A helical minibinder on a DUF1795 domain

The surface that this minibinder covers belongs to a DUF1795 domain-containing protein from Pasteurellaceae. It is a face of β-strands, bordered by a helix and several loops, on which aromatic and aliphatic side chains lie among threonines and amides. The structures described here, and the effects on binding inferred from them, all come from computation and not from measurement.

Target sequence: MNSNTYRLNEGLINIPVNWQDQSMNVFTLPDDSGINLVINRATIPTGITEEEYLAQVISQFRTTLKAYRELTIEDITLSEHPAKLLEYQWETPEGVMYQLTVLQVYQQRLMTFTYTSTMVFTPSQRQALLEIIYSFSLT

Starting binder, 63 residues: RKEENKKKMKQIYDELSSKVSSSEYAEFIKELYEKFASTEDDQLSVSLTVLSIVIYSFVEYIK

Co-folded model of the target and the binder:
């Protein structure tokens, strides 16, 4: 029997290696900012390159989000592999939302790390929040 | 595969719409879902990804 030990907040559980992990992670900052971090995963379908898939994701942000305004887009390195850093704003019923998203395609999977706030990220906030994402290490 | 992506979008929509009590937020979530679900079949995987990124972040923020 082949299982991996999986860590929950409450403890450990053994999950068979052939089961599909469909987890999403949500973390909330414990301060007054209301900022959260959401970590998502997607499997890239066959027949499209990783570069093409990533470009299409970014293009859909630009075309689908109400009043989308791209503040920055940068090529970065995350865990020794290429990634994109994207900062943008768009309109929601909460008002203008500001998001800071790191996207990495690796081995036909997309992994995303997204911070959300109703306030623009200051340079020092941005750096501190990104340092958390930068601690990510592929194993 | 195309059916799998549509099913996942519907599951996300059902889950998140049940978490909001405001009709304004529920209508916003519905409009996002409908926009992404109506994309062409070859773009459904991309649409599912974008929907997941923005709608979970939004719903978790307003909770």
């Amino acid at each position: 029997m082949n299982s991996n030990t999986y860590r929950l907040n409450e403890g450990l559980i053994n999950i068979p290696v052939n089961w599909q992990d469909q987890s999403m992670n949500v973390f909330t900052l414990p301060d007054d900012s209301g900022i959260n971090l959401v970590i998502n995963r997607a499997t890239i379908p066959t027949g499209i390159t990783e570069e093409e898939y990533l470009a299409q994701v970014i293009s859909q942000f630009r075309t689908t989000l109400k009043a989308y305004r791209e503040l920055t887009i940068e090529d970065i390195t995350l865990s020794e592999h290429p990634a994109k850093l994207l900062e943008y704003q768009w309109e929601t019923p909460e008002g203008v939302m500001y998001q800071l998203t790191v996207l990495q395609v690796y081995q036909q999977r997309l992994m995303t790390f997204t911070y959300t706030s109703t306030m623009v990220f200051t340079p020092s906030q941005r750096q501190a929040l990104l340092e958390i994402i930068y601690s990510f290490s592929l194993t | 595969r195309k059916e799998e992506n549509k099913k996942k979008m519907k599951q996300i929509y059902d889950e998140l719409s049940s978490k909001v009590s405001s009709s304004e937020y529920a209508e916003f979530i519905k409009e996002l879902y409908e926009k992404f679900a109506s994309t062409e079949d070859d773009q459904l995987s991309v649409s599912l990804t974008v929907l997941s990124i923005v709608i979970y972040s939004f719903v978790e923020y307003i909770k």

The binder's third helix lies across the strands and alongside the target's helix, while its second helix reaches target T64, W90 and the loop around P93. Each step makes one or two replacements in the reference, meaning the best design so far, and is compared with it.

The first step, F28R, is predicted to be strongly deleterious. Binder F28, in the second helix, rests against target W90, T92 and P93, whereas the arginine variant has no reliable placement on the target. A flexible, charged chain is probably a poor substitute for a flat ring beside tryptophan and proline.

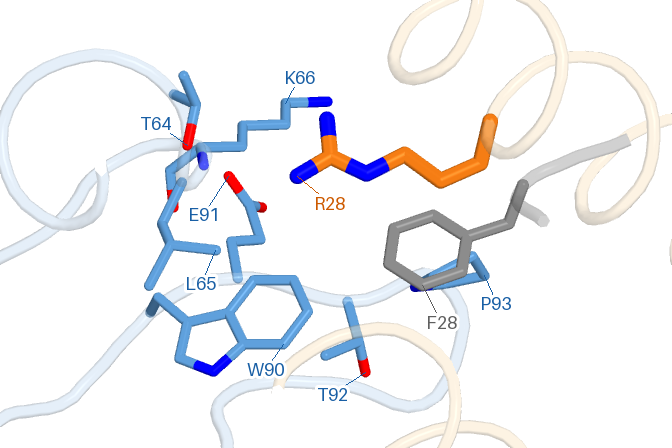
F28R near target W90, T92 and P93, with the old side chain gray, the new one orange and target residues blue. Dashes in these pictures mark polar contacts in a single prediction; the text counts only contacts that most of the models share.

With Q43Y and T49I, the modelled interface deteriorates sharply and the binder's position becomes uncertain. Binder Q43 only grazes the target, but T49 touches target A42 and hydrogen-bonds to target Y53. Isoleucine cannot make that bond, although the tyrosine may share the blame.

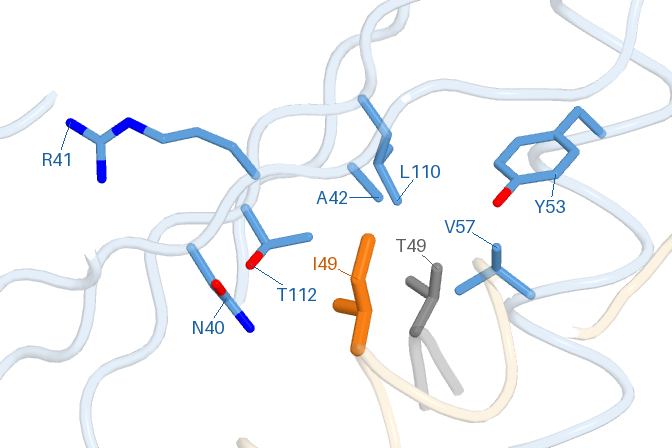
T49I among target A42, Y53 and V57.

The I53Y variant is predicted to bind far worse. Binder I53, midway along the third helix, fits against target F61, T112 and T114. No convincing complex emerges with tyrosine, which suggests too little room for a long ring and its hydroxyl.

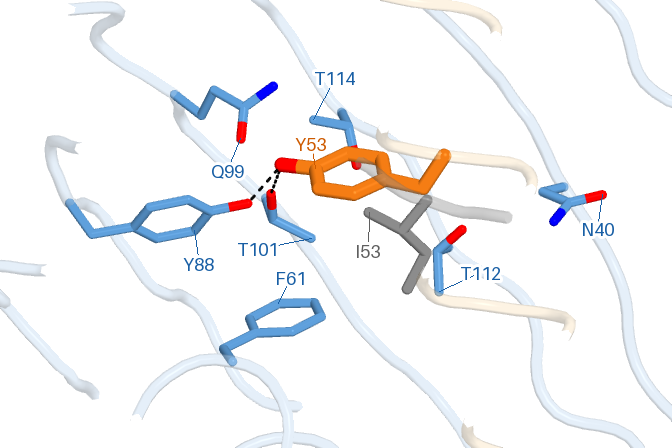
I53Y with target F61, T112 and T114.

Combining K35R with F36L is predicted to be very deleterious. Both original residues lean on target T64 from the second helix, and the lysine also hydrogen-bonds to its backbone. Charge and hydrophobicity are conserved while shape changes, but the variant's pose is too uncertain to show what matters.

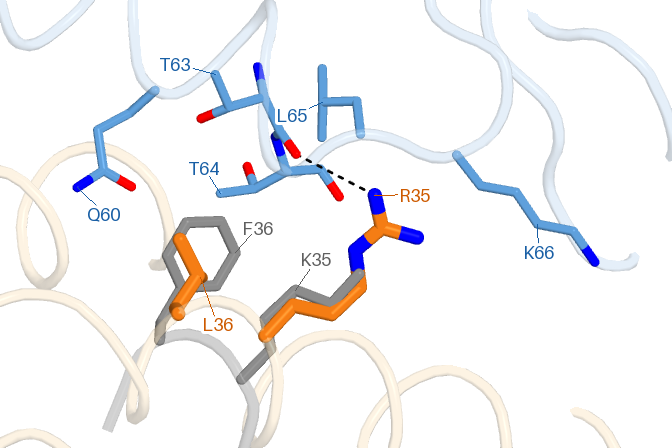
K35R and F36L around target Q60, T64 and L65.

When V46T and Y56K are made together, the modelled interface deteriorates greatly, leaving no dependable pose. Binder V46 nestles among target Y53, Q56, V57 and Q60, and binder Y56 covers target M24. Putting a hydroxyl at the first site or a charge at the second could each be costly.

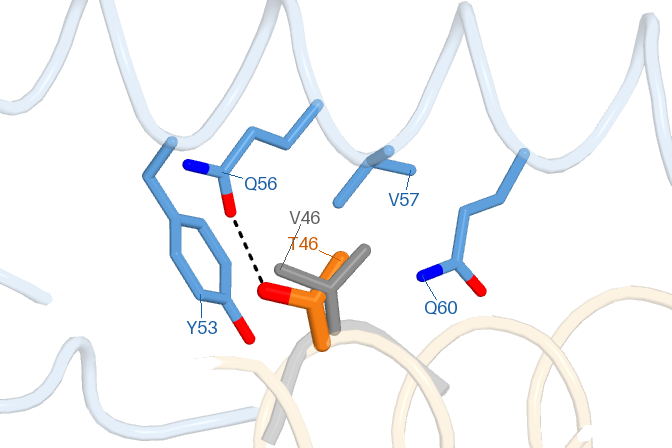
V46T with target Y53, Q56, V57 and Q60.

S45M is predicted to weaken binding severely. Early in the third helix, binder S45 touches target P45 and hydrogen-bonds to target Y53 through both side chain and backbone. The methionine variant cannot be placed reliably, plausibly because it adds bulk and removes the hydroxyl.

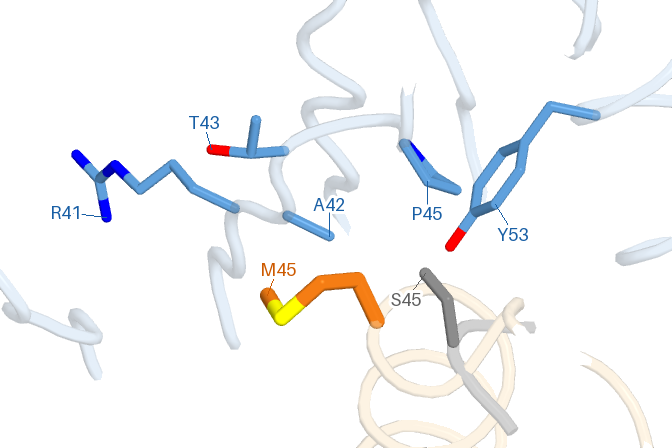
S45M near target P45 and Y53, with the variant laid onto the earlier design's pose.

On its own, F36L is predicted to be deleterious. The binder's phenylalanine lies against target T64, and with leucine the complex is no longer well defined. In this reference, the smaller side chain may cover too little of the target's helix.

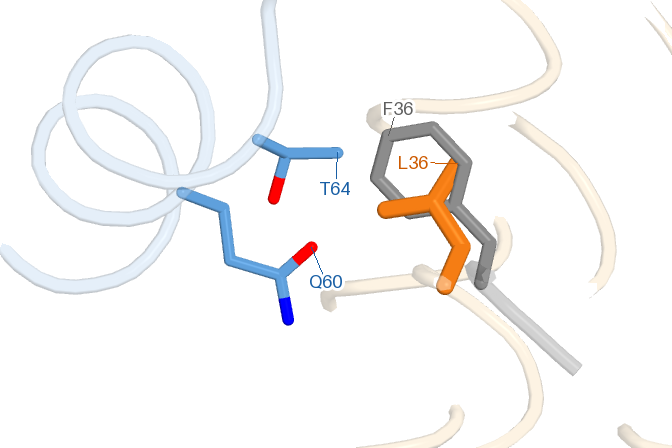
F36L beside target Q60 and T64.

The pair Q43N and F58Y is predicted to bind much worse, with no trustworthy arrangement of the chains. Binder Q43 is peripheral, whereas F58 sits against target T92, P93 and M97. An added hydroxyl could be awkward in that largely nonpolar setting, but its effect is not isolated.

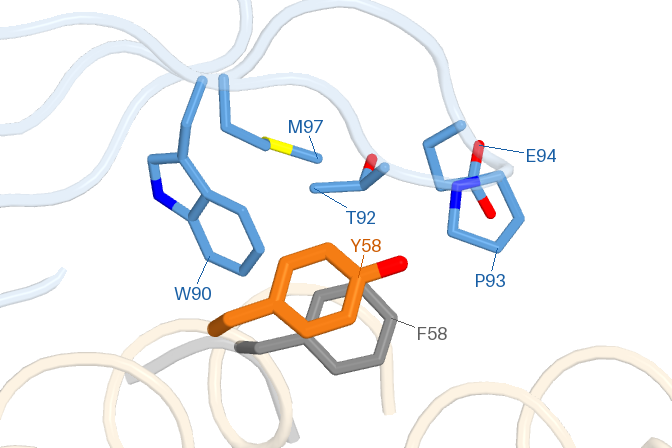
F58Y with target W90, T92, P93 and M97.

After F58N, the modelled interface deteriorates drastically and the binder finds no settled position. A small amide can hardly reproduce the ring's contact with target P93 and M97, so this site appears to favor a large, wholly nonpolar side chain.

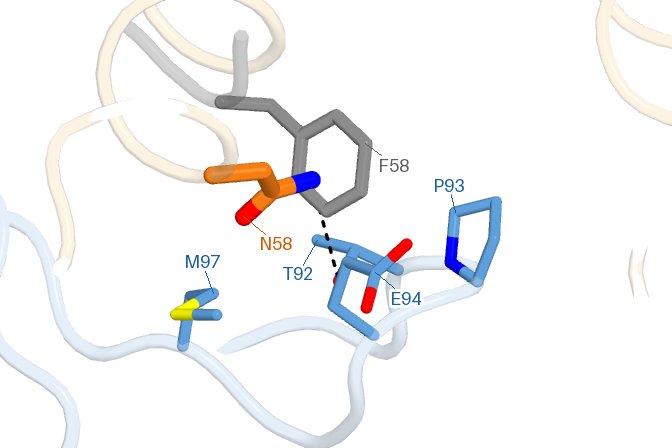
F58N near target T92, P93 and M97.

V50T with S57L is predicted to be highly deleterious. Binder V50 meets target V57, Q60 and F61, and the backbone of binder S57 hydrogen-bonds to target N36. The variant puts polarity into a hydrophobic contact and bulk next to the strands; its doubtful pose implicates neither in particular.

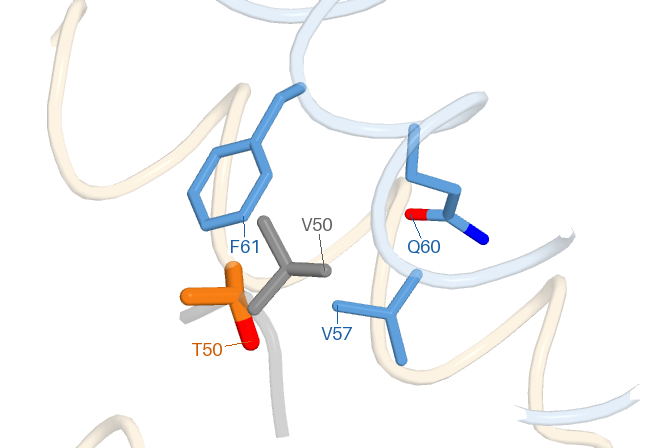
V50T beside target V57, Q60 and F61, with the variant laid onto the earlier design's pose.

The single replacement V50L is also predicted to bind far worse, again without a credible complex. Since leucine is just as nonpolar in character, the space against target V57 and F61 probably selects for valine's compact shape.

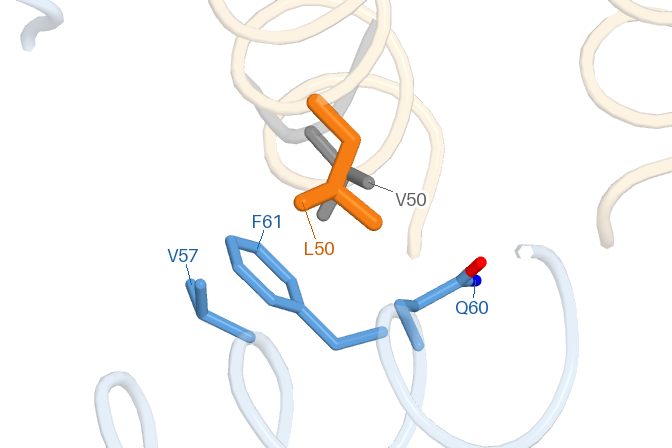
V50L with target V57, Q60 and F61.

T39F is predicted to be strongly beneficial. In the loop between the binder's second and third helices, threonine scarcely reaches target Q60, whereas phenylalanine lies against both Q60 and T64. The ring presumably covers a stretch of the target's helix that was underused. Farther away, binder F58 shifts from target P93 to W90, and binder E60 from target V26 to T28. This variant becomes the reference.

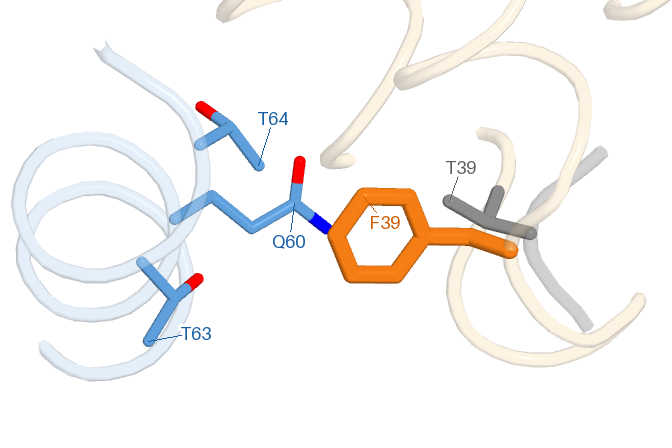
T39F beside target Q60, T63 and T64.

With F36L and Y56N, the modelled interface improves. Binder L36 keeps the contact with target T64, while binder N56 still touches target M24 and adds a hydrogen bond to target N40, an amide meeting an amide. Binder V59 gains contact with target V26, although L32 leaves target W90. The earlier cost of F36L makes the new bond an attractive explanation, but leucine may behave differently now that F39 is nearby. Both replacements pass into the reference.

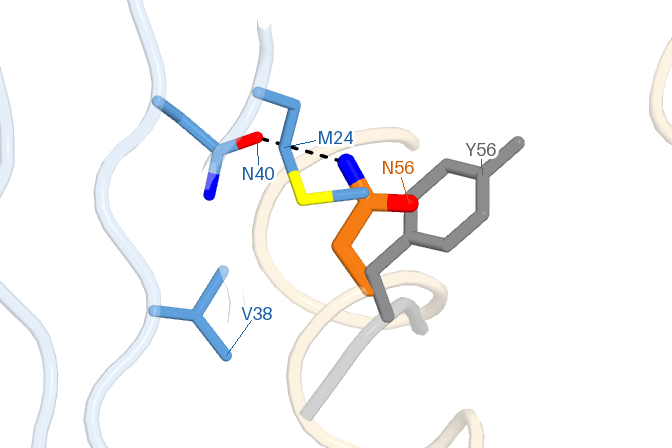
Y56N with target M24, V38 and N40.

Adding L32I and S57T is predicted to be very deleterious, and the reference stands. Binder I32 reaches target W90, where leucine only brushed T64. Binder T57 meets target T114 but lacks serine's backbone bond to N36, and binder S45 loses its backbone bond to target Y53. Branching next to the backbone at either position may shift the helices unfavorably.

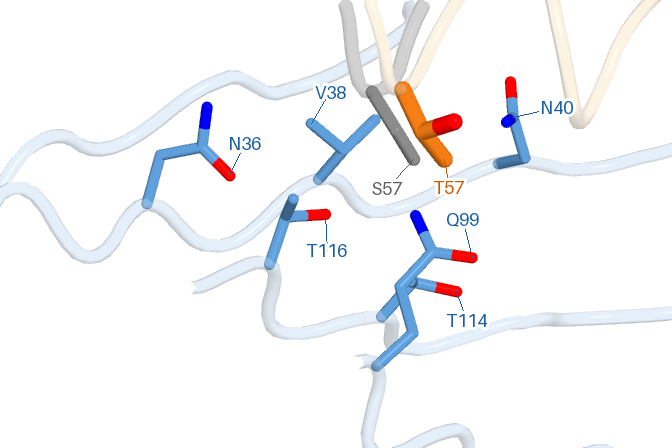
S57T among target N36, Q99, T114 and T116.

The variant with F28Y and S57G is predicted to bind much worse. Binder Y28 retains target W90 and P93, adds K66 and hydrogen-bonds to the backbone of E91, while binder G57 keeps the bond to target N36. However, binder N56 and I53 both lose target N40. Glycine may loosen the third helix, though the tyrosine cannot be excluded as a cause.

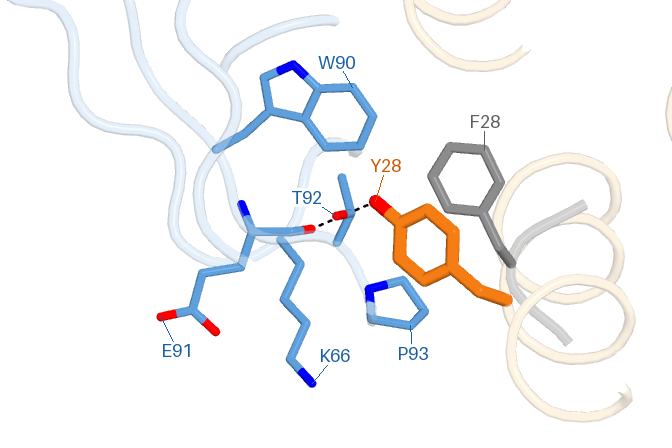
F28Y with target K66, W90, E91 and P93.

E24Y together with L36M makes the modelled interface deteriorate sharply. Binder E24 lies at the margin near target P93, and L36 rests on target T64. The variant's placement is unreliable, so contacts cannot say whether the new ring or the more flexible methionine is responsible.

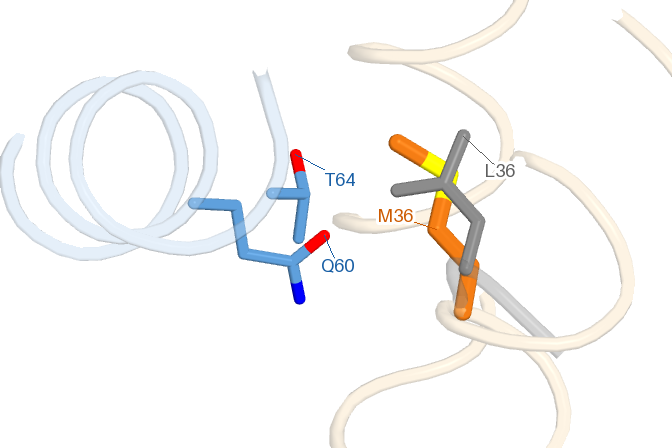
L36M beside target Q60 and T64.

Y61S is predicted to be severely deleterious. Near the end of the third helix, the binder's tyrosine lies on target E94 and M97, whereas serine merely skims target N36, M97 and T116. Binder F58 also loses target W90, and binder N56 its bond to target N40, suggesting that the ring steadies this whole end of the interface.

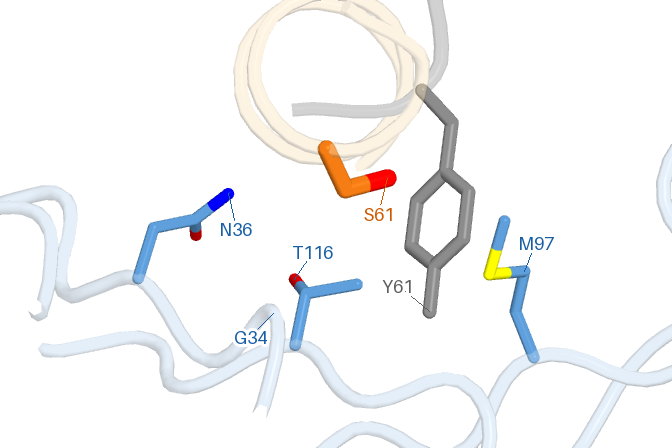
Y61S near target N36, M97 and T116, with the old binder laid onto the new pose.

With S57T and I62V, the binder is predicted to bind far worse. Its T57 keeps the backbone bond to target N36, hydrogen-bonds to target Q99 and touches target T116, while neither residue at binder position 62 makes lasting contact. These contacts do not explain the loss. Both threonine variants fare badly, which casts suspicion on S57T without isolating it.

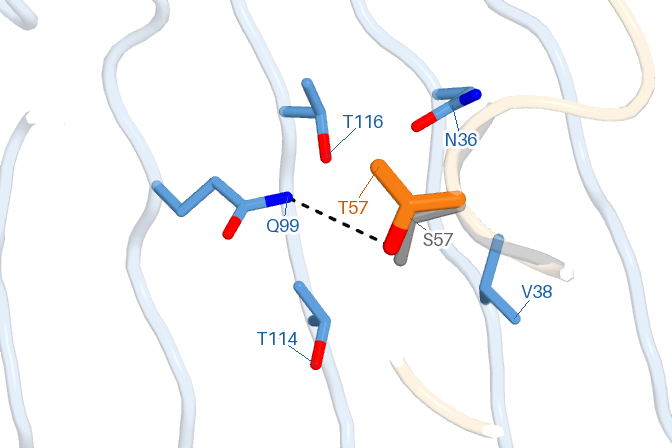
S57T with target N36, Q99 and T116.

V54I is predicted to be neutral. Binder V54 touches target W90, and isoleucine keeps that contact while extending to target L65. The site seems to have room for an extra carbon without rewarding it, and the reference retains valine.

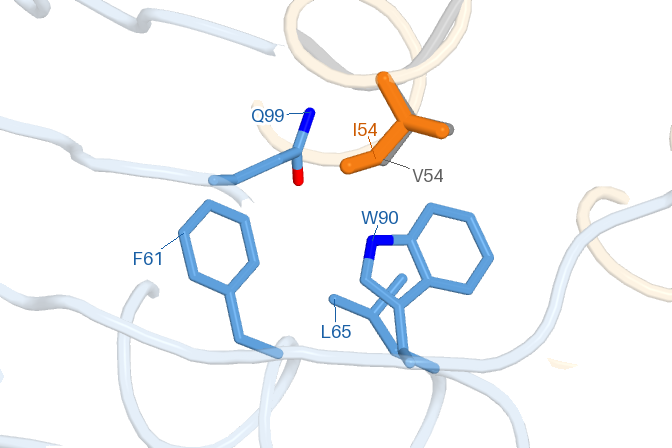
V54I with target F61, L65 and W90.

The best design overall carries T39F, F36L and Y56N. It is predicted to bind far better than the starting binder, and its interface is modelled with confidence.

Final binder: RKEENKKKMKQIYDELSSKVSSSEYAEFIKELYEKLASFEDDQLSVSLTVLSIVINSFVEYIK

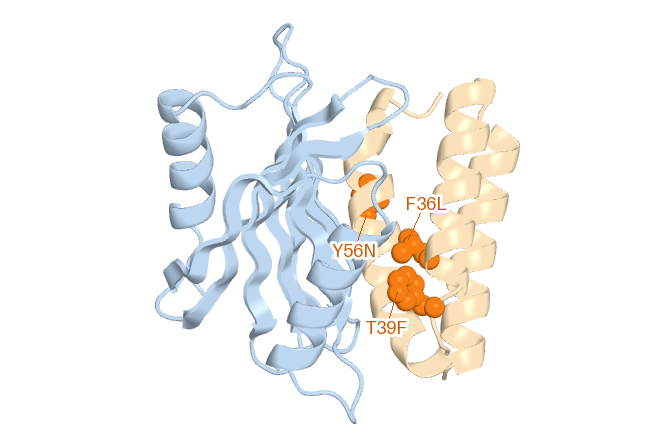
The final complex, with the target pale blue, the binder pale orange and side chains that differ from the start as orange spheres.

On this target, the predictions favor a helix that presents compact hydrophobic side chains at binder positions 46, 50, 53 and 54 to the patch formed by target Y53, V57, F61 and W90. Larger residues are disfavored at 50 and 53, whereas 54 accepts valine or isoleucine. Aromatic rings are favored around this core: binder F39 on target Q60, F28 on target W90 and P93, and F58 and Y61 by target M97. Leucine serves at binder position 36, against target T64, in the company of F39 and N56.

Small polar residues complete the preferred pattern, with binder S45 and T49 bonding to target Y53, binder N56 to target N40, and the backbone of binder S57 to target N36. The predictions argue against a long nonpolar chain at 45, arginine at 28, and small polar substitutes for the rings at 58 and 61. They also support keeping serine at 57, though every alternative there is tested alongside a second replacement.